Designing a minibinder against quinone oxidoreductase 2

The surface this binder covers runs along the edge of a beta sheet in quinone oxidoreductase 2 from Actinomycetota. It takes in an exposed strand, the loops and helix near the start of the chain, and a second helix on the other side of the sheet. The starting design, a 75-residue minibinder, lays its own strand along that edge and rests a helix beside it.

Target sequence, which may be one domain of the protein: MRHGDYDAPDTLRTAFENADRLLLISSPELDPARRIRQHRSAIEAARDAGVDAVVYTSFLDADIRAEGVTEAHHATERALRASGLPHTLVRHPFYSEAFLNPGLHAAVLSGALDDATGGRGINTASRSDLAEAAARVLTEDAHLGRAYDFTGTLWTYPQLAQVLTRRCGRTVVHRVRDRPAPGAQGWLEEQVRRGALERQTNDLPRILGRLPTTLDEAVTKILARPAPGSDAAE

Starting binder: MTREEAKELMKDLYREAFKGIVVIHETEEEIKLYLELLMPNVPPGKEKLVEKMLELGKKYGIDLEEVLNEVNGFD

This is the structural model for those sequences.
């Protein structure tokens, strides 16, 4: 197994030598132009190496939207089609971990969950579920030429408050806020408030052969770990 | 055989079972996630290699993560 630097094409060419199947996990780069350049370099290296199949981790609506979070993914999907490489697209939603993370301990400790999303629907998937699905797509032959739109189980902040209450054994009150948090958290809250995370498909459960991780399961796992800053914190 | 010999055989079985598969990302943490999930999703025709590898791990008390990290050069 090899790693490559998206910004150093020679490392990609070396990494792809003798590769039959390649999983291209999208770059974490935030600048769309640089992200597109990174992905194009990987596609060129894969083509030059004669890779038999590529799986690319795209994003929901990347086929129909070329702006914002989908801009680089849209361009990358087009570059894969133009390359002639046999490929499969796995389009991800936002990760559940963007909302469902150890920071939830704060809501349990305070007894309140602040909601700037307007109570709108939130469809996310866990990183683990998405990685498992990508592994199945990567190792099975039936997926070439397909594009999958992965979504998890739809949830809401009122439901999250209910789950927190059940799991911690005391009331966690759902509190409505009109003003989003600053920064990336506030941006995500605004996307939810606009209804942008409500899409639901069946592709993820079909590939997994099971239901995706539920809200209750995710919260249970988080609360089973010590709060951040405890002696067992890693 | 010894525990160390069993671990080396597990590495060889892993390399053969996932031959020709490449996962690329900039962080080791993300790559490790996908590699760990490849194990239950064995490539067609490699099932016996993976079964033997898992059997050795159980018999000699060798953690599968240890094998994956050593083969892939992770800390």
């Amino acid at each position: 197994m090899r790693h490559g630097d998206y910004d150093a094409p020679d490392t990609l060419r070396t990494a792809f030598e003798n590769a039959d199947r390649l999983l291209l996990i999208s770059s974490p780069e935030l600048d769309p132009a640089r992200r597109i350049r990174q992905h194009r370099s990987a596609i060129e290296a894969a083509r030059d190496a004669g890779v038999d199949a590529v799986v690319y981790t795209s994003f929901l609506d990347a086929d129909i939207r070329a702006e914002g979070v989908t801009e680089a993914h849209h361009a990358t999907e087009r570059a894969l089609r133009a390359s002639g490489l046999p490929h499969t697209l796995v389009r991800h939603p936002f990760y559940s971990e963007a909302f469902l993370n150890p920071g939830l301990h704060a809501a349990v400790l305070s007894g309140a969950l602040d909601d700037a999303t307007g109570g709108r629907g939130i469809n996310t998937a866990s990183r683990s579920d998405l990685a498992e699905a990508a592994a199945r797509v990567l190792t099975e032959d039936a997926h070439l030429g397909r594009a999958y739109d992965f979504t998890g189980t739809l949830w809401t902040y009122p439901q999250l408050a209910q789950v927190l209450t059940r799991r911690c054994g005391r009331t966690v009150v759902h509190r409505v806020r009109d003003r989003p948090a600053p920064g990336a958290q506030g941006w995500l809250e605004e996307q939810v408030r606009r209804g942008a995370l409500e899409r639901q498909t069946n592709d993820l459960p079909r590939i997994l052969g099971r239901l995706p991780t539920t809200l209750d399961e995710a919260v249970t796992k988080i609360l089973a770990r010590p709060a951040p800053g405890s002696d067992a914190a890693e | 055989m010894t525990r160390e010999e069993a671990k080396e055989l597990m590495k060889d079985l892993y390399r053969e079972a996932f031959k020709g598969i490449v996962v690329i990302h900039e962080t080791e943490e993300e790559i490790k996630l996908y590699l760990e999930l490849l194990m239950p999703n064995v490539p067609p025709g490699k099932e016996k290699l993976v079964e033997k590898m898992l059997e050795l791990g159980k018999k000699y008390g060798i953690d599968l993560e240890e094998v994956l990290n050593e083969v892939n050069g992770f800390d």

All structures and changes in binding described here are computed, and none has been checked by experiment. Each design is made from the best one so far, called the parent, and compared with it. Mutations are always in the binder.

1. Is the design with H25G and T27E predicted to bind less or more avidly than the starting binder? Far more avidly. Both positions lie in the loop after the binder's strand. H25 rests against target I25 and P28 and hydrogen bonds to the backbone of target S26, whereas glycine only brushes target G4, D5, Y6 and I25. T27 has no lasting contact, but glutamate there reaches target P28. Glycine may let the loop settle more comfortably, though neither mutation is tested alone. This design becomes the parent.

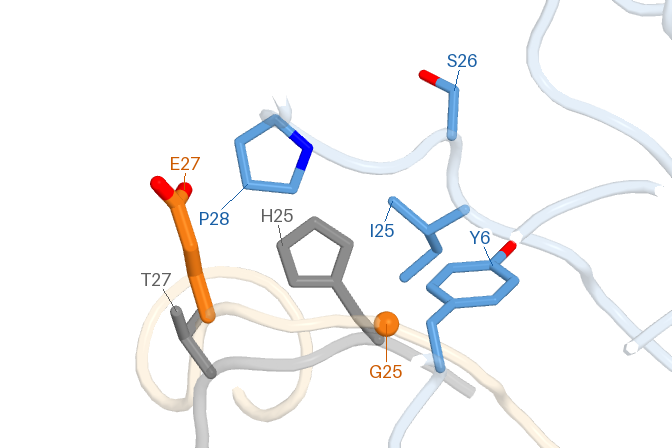
H25G and T27E near target Y6, I25, S26 and P28, with old side chains in gray, new ones in orange and target residues in blue. Each close-up shows one of several predicted models, with close polar atoms joined by dashes; the description keeps to bonds found in a majority of the models.

2. If I21Q were made, would the binder be expected to lose its grip? Yes, its predicted grip loosens greatly. I21, at the start of the binder's strand, lightly touches target M1, R2, R21, L138 and T139, while glutamine settles against target M1. These contacts hardly explain so large a loss. Isoleucine's preference for strands and its hydrophobic surface may both matter. The parent keeps I21.

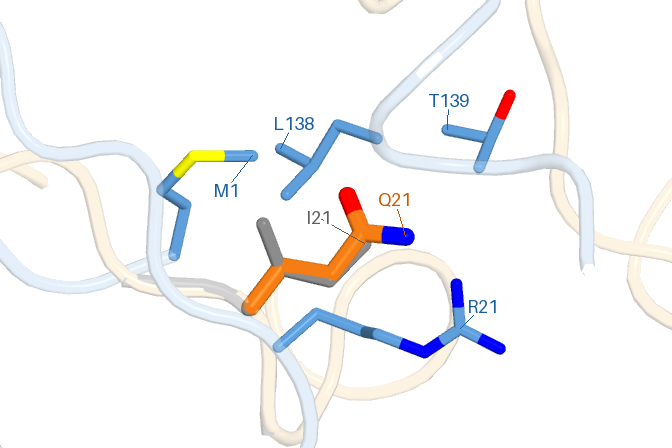
I21Q with target M1, R21, L138 and T139.

3. How should I24F be categorized: affinity-enhancing, reducing or neutral? Enhancing, by prediction. On the binder's strand, I24 sits among target H3, G4, Y6, L12, F16, L22 and L24. Phenylalanine gives up target H3, L22 and L24, adds A15, and keeps the backbone hydrogen bonds to target L23 and I25. Nearby, binder G25 gains a backbone hydrogen bond with target G4, although binder V22 loses target A15 and F16. The ring plausibly fits this largely hydrophobic pocket in a way that also seats the following loop. I24F is carried forward.

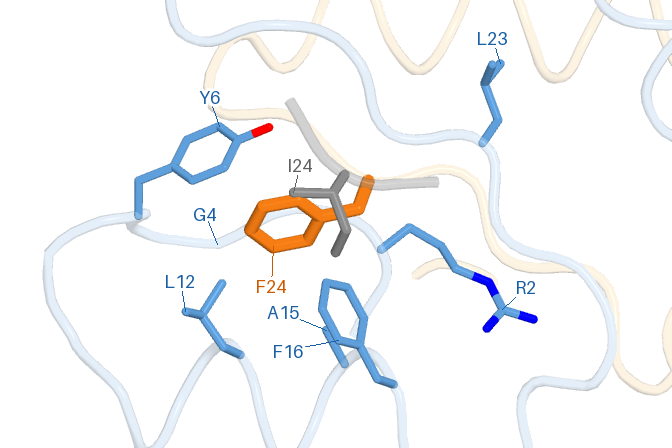
I24F among target G4, Y6, L12, A15 and F16.

4. Do F24S and G25S together bring a gain in affinity? No, predicted affinity falls sharply. Serine at binder position 24 hydrogen bonds to target Y6 and to the target strand's backbone, but loses the ring's packing against target L12, A15 and F16. Serine at 25 loses the backbone bond to target G4, and binder E26 leaves target P28. The new polar bonds probably cannot pay for an emptied pocket, though losing glycine may also hurt. Both mutations are dropped.

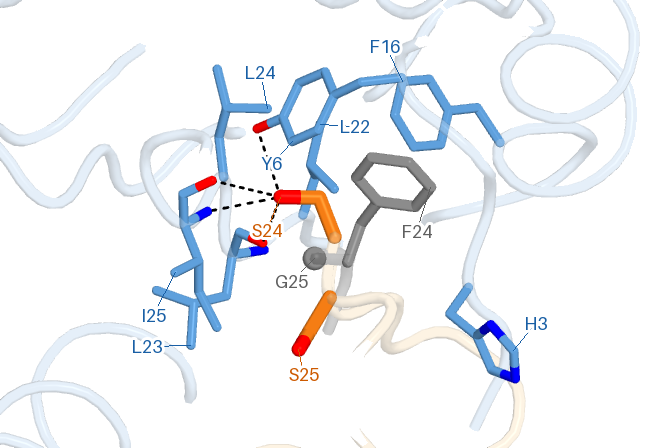
F24S and G25S beside target H3, Y6, F16 and L22 through I25.

5. With L33A and L38R, does binding drop? Yes, it is predicted to drop. Both sit on the binder's second helix. L33 lies against target R127 and A131, while alanine only grazes A131. L38 touches target A135, while arginine finds no stable partner. Reduced hydrophobic packing between the helices is a likely cause, but the effect cannot be assigned to either mutation. The parent stands.

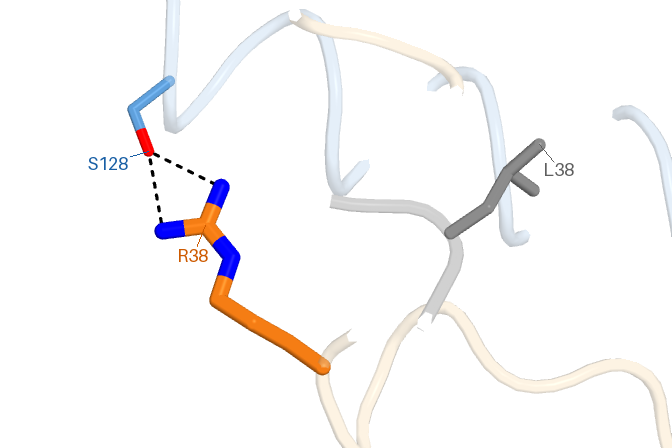
L38R near target S128, with the old binder laid onto the new pose.

6. Does the design with E26Q and E30D bind less or more avidly than the parent? About equally, as modelled. In the binder's loop, glutamine at 26 removes a negative charge near target D5 and keeps target Y6 and P28, but loses the packing on D5 and a backbone bond to target H3. On the second helix, position 30 trades contact with target I25 and a hydrogen bond to target Y95 for a salt bridge with target R127. Gains and losses may cancel, and neither mutation is kept.

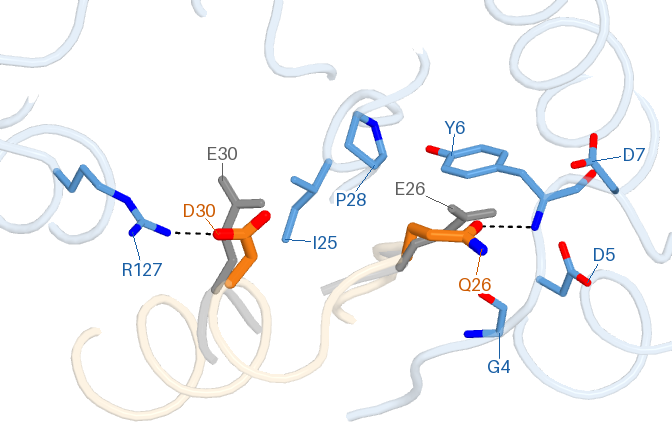
E26Q and E30D with target D5, Y6, I25, P28 and R127.

7. Would L37A loosen the binder's grip? No, the computed grip tightens. On the binder's second helix, L37 meets target A131 and E132, while alanine meets only A131. A lost contact does not by itself explain a gain. Alanine favors helices, and it may fit this spot better than a bulky hydrophobic group pressed against a charged glutamate. L37A joins the parent.

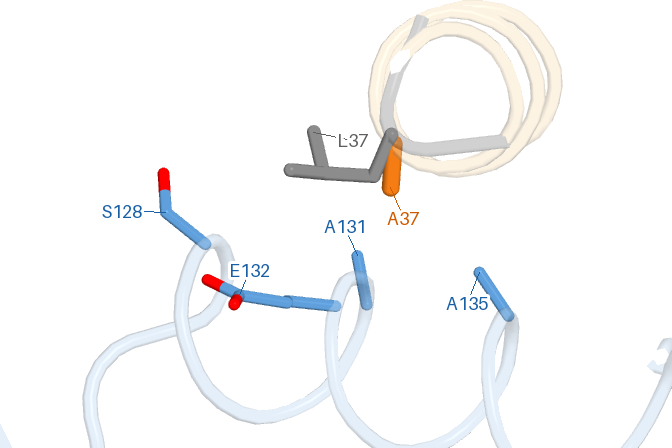
L37A facing target S128, A131, E132 and A135.

8. Is the pairing of A37I and L38H affinity-enhancing, reducing or neutral? Strongly reducing, in the prediction. Isoleucine at binder position 37 spreads beyond target A131 onto S128 and E132. Histidine at 38 leaves target A135 for target M1, which binder Y14 now touches too. A penalty for bulk at 37 would agree with the previous design, but the polar ring at 38 could be responsible as well. The parent keeps A37 and L38.

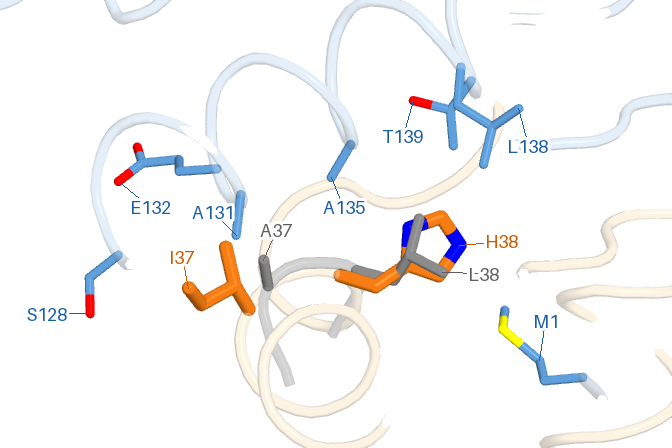
A37I and L38H with target M1, S128, A131, E132 and A135.

9. Are F18M and E47R a gain-of-affinity pair? Yes, predicted affinity improves. Position 18 is on the binder's first helix and 47 on its third, and neither holds a steady contact with the target before or after. Elsewhere, target L138 switches partners from binder I21 to binder L38. The contacts leave the gain unexplained, although an indirect effect on the binder's fold or seating is possible. Both mutations are carried forward.

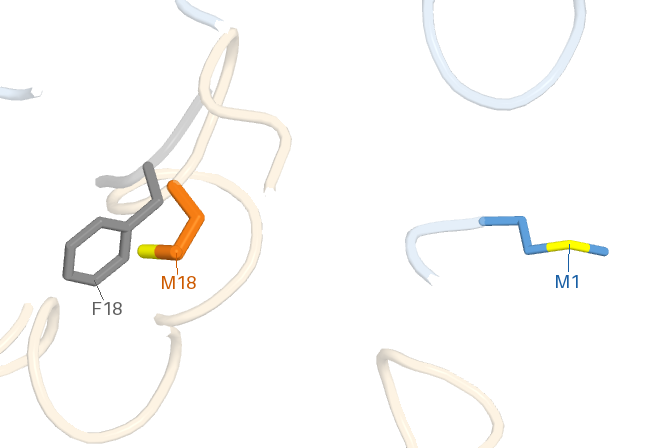
F18M with target M1.

10. Does binding drop with E26S? No, it is predicted to hold about steady. Serine in this binder loop keeps target P28 but gives up glutamate's contacts with target H3, D5 and Y6. It also removes the like charge beside target D5, which may offset those losses. The parent retains E26.

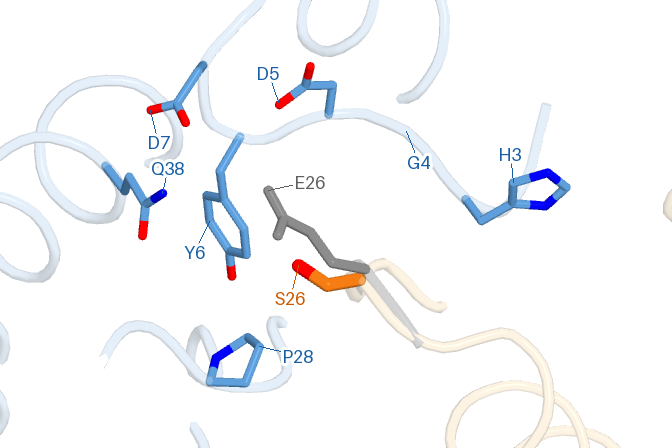
E26S near target H3, D5, Y6, D7 and P28.

11. When E26S is combined with P40A, does the design bind less or more avidly? About equally, by computation. Serine again keeps only target P28. Position 40, in the loop after the binder's second helix, makes no lasting contact as proline or alanine, though neighboring N41 loses its backbone hydrogen bond to target T139. That bond appears dispensable here, and the parent is unchanged.

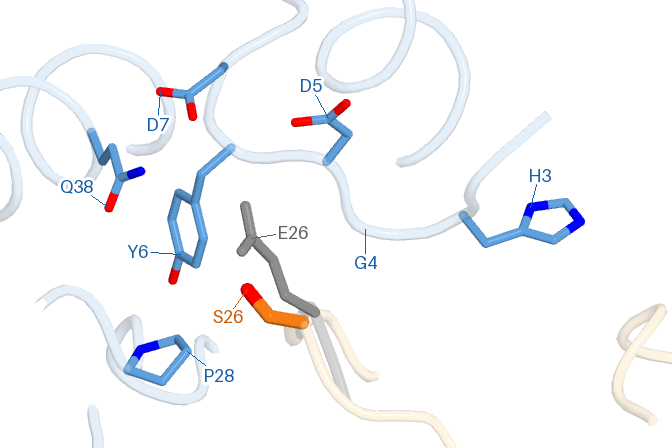
E26S in the paired design, with target H3, D5, Y6, D7 and P28.

12. If L64I were made, would the binder lose its grip? No, the expected grip stays much the same. On the binder's fourth helix, neither leucine nor isoleucine engages the target, and the fold presumably accepts either hydrophobic side chain. L64 stays.

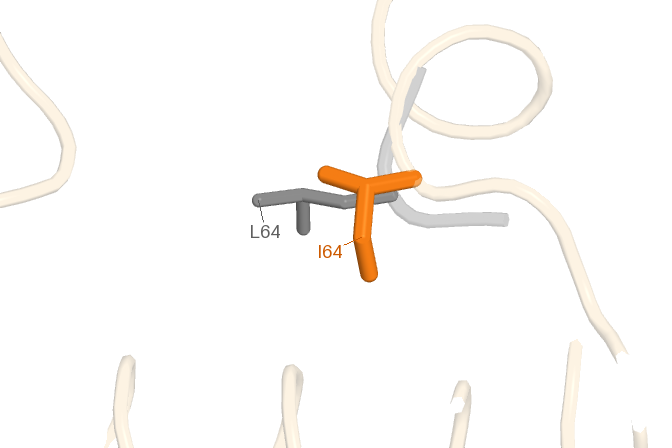
L64I, with no target residue close enough to draw.

13. Where does L38T fall: affinity-enhancing, reducing or neutral? Roughly neutral, as predicted. Binder L38 rests on target A135 and L138, whereas threonine only skims these and target T139. Binder N41 also lets go of target R136, and binder P43 of target T139. Close packing at this end of the helix therefore seems to matter little. The mutation is not adopted.

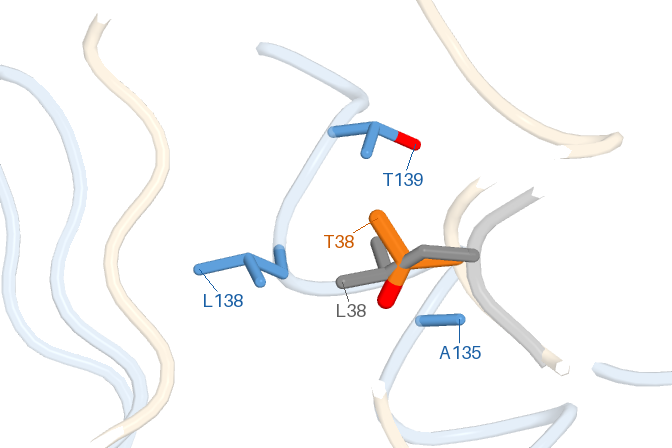
L38T beside target A135, L138 and T139.

14. Is M39L a gain-of-affinity mutation? No, modelled affinity is essentially unchanged. Position 39 belongs to the binder helix that lies on the target, but neither methionine nor leucine makes a steady contact from there. The parent keeps M39.

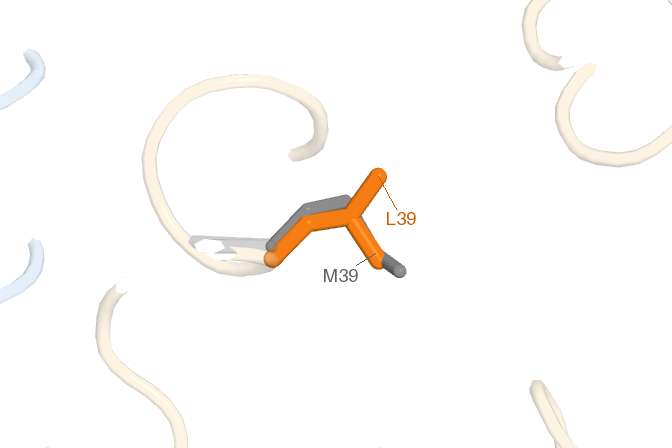
M39L, with no target residue near enough to show.

15. With P40A and L68M, does binding drop? No, computed binding stays about level. Neither the binder's loop position 40 nor position 68 on its fourth helix engages the target, before or after. As in the other design with P40A, binder N41 loses its backbone bond to target T139 at no evident cost. Neither mutation is kept.

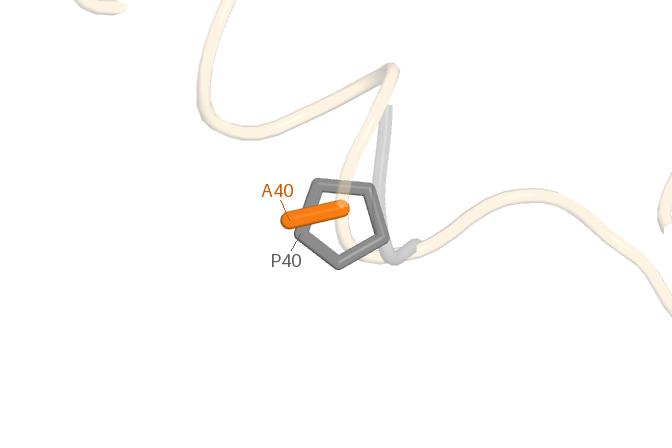
P40A, with no target residue within drawing distance.

16. Does the F24L design bind less or more avidly than the parent? About as avidly, in the model. Leucine preserves the strand pairing and the contacts with target G4, Y6, L12 and F16, exchanging target A15 for L24. Binder V22 regains target F16, while binder E26 loses its bond to target H3 and its packing on D5. The pocket apparently accepts a large hydrophobic side chain without needing an aromatic one. F24 remains.

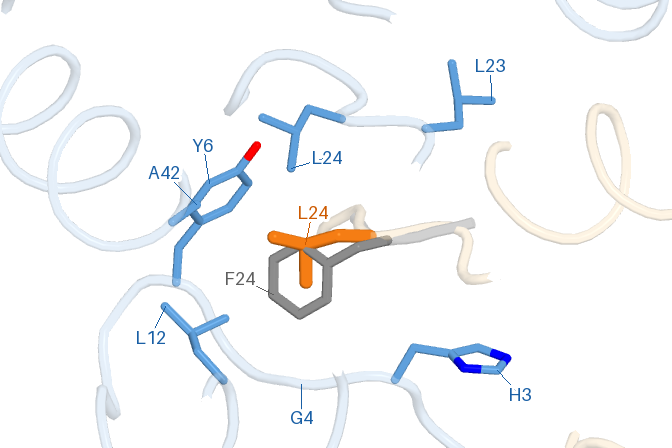
F24L among target G4, Y6, L12, L23 and L24.

17. Would L38V cost the binder its grip? No, the predicted grip is about the same. Valine on the second helix keeps target A135 but not L138, and binder N41 loses target R136. As with threonine, a smaller uncharged side chain seems sufficient. The parent keeps L38.

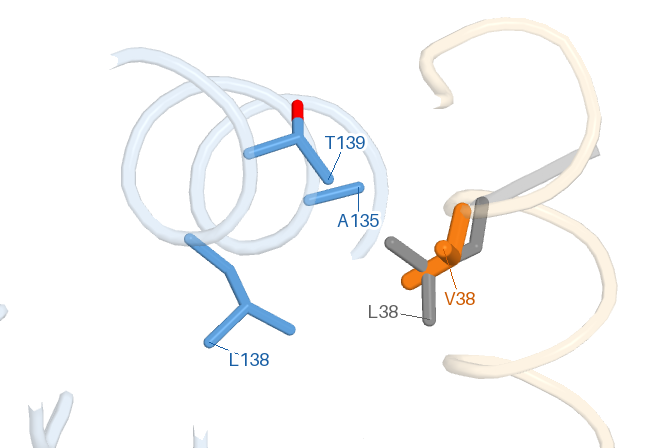
L38V next to target A135, L138 and T139.

The best overall is design 9, which carries F18M, I24F, H25G, T27E, L37A and E47R. It is predicted to bind far better than the starting binder, and its interface is modelled with confidence.

Final binder: MTREEAKELMKDLYREAMKGIVVFGEEEEEIKLYLEALMPNVPPGKRKLVEKMLELGKKYGIDLEEVLNEVNGFD

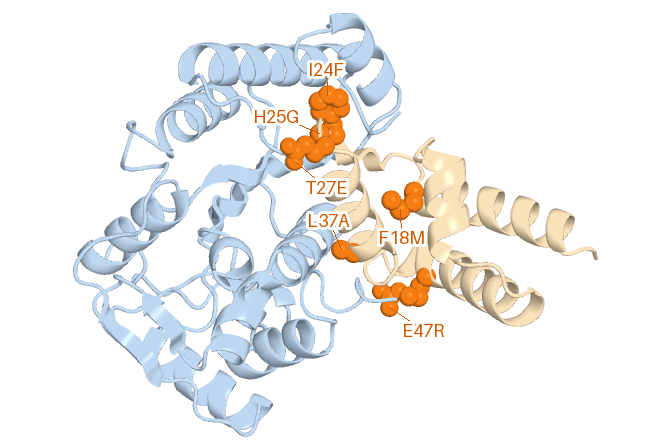
The whole final complex, with the target in pale blue, the binder in pale orange and side chains that differ from the start as orange spheres.

The predictions favor a binder that extends the target's sheet, with binder G20, V22 and F24 making backbone hydrogen bonds to target D20, R21, L23 and I25. Binder position 24 does best with phenylalanine or leucine in the pocket formed by target Y6, L12 and F16, and position 21 strongly prefers isoleucine to glutamine. In the following loop, G25 and E27 are favored as a pair, while position 26 tolerates losing its charge.

On the binder's second helix, L33 and Y34 cover the surface around target A131, and position 37 does better with alanine than leucine. Position 38 accepts leucine, valine or threonine. Away from the interface, M18 and R47 are favored together for reasons the contacts do not show. Besides glutamine at 21, the predictions argue against three combinations whose members are never tested separately: serines at 24 and 25, alanine at 33 with arginine at 38, and isoleucine at 37 with histidine at 38.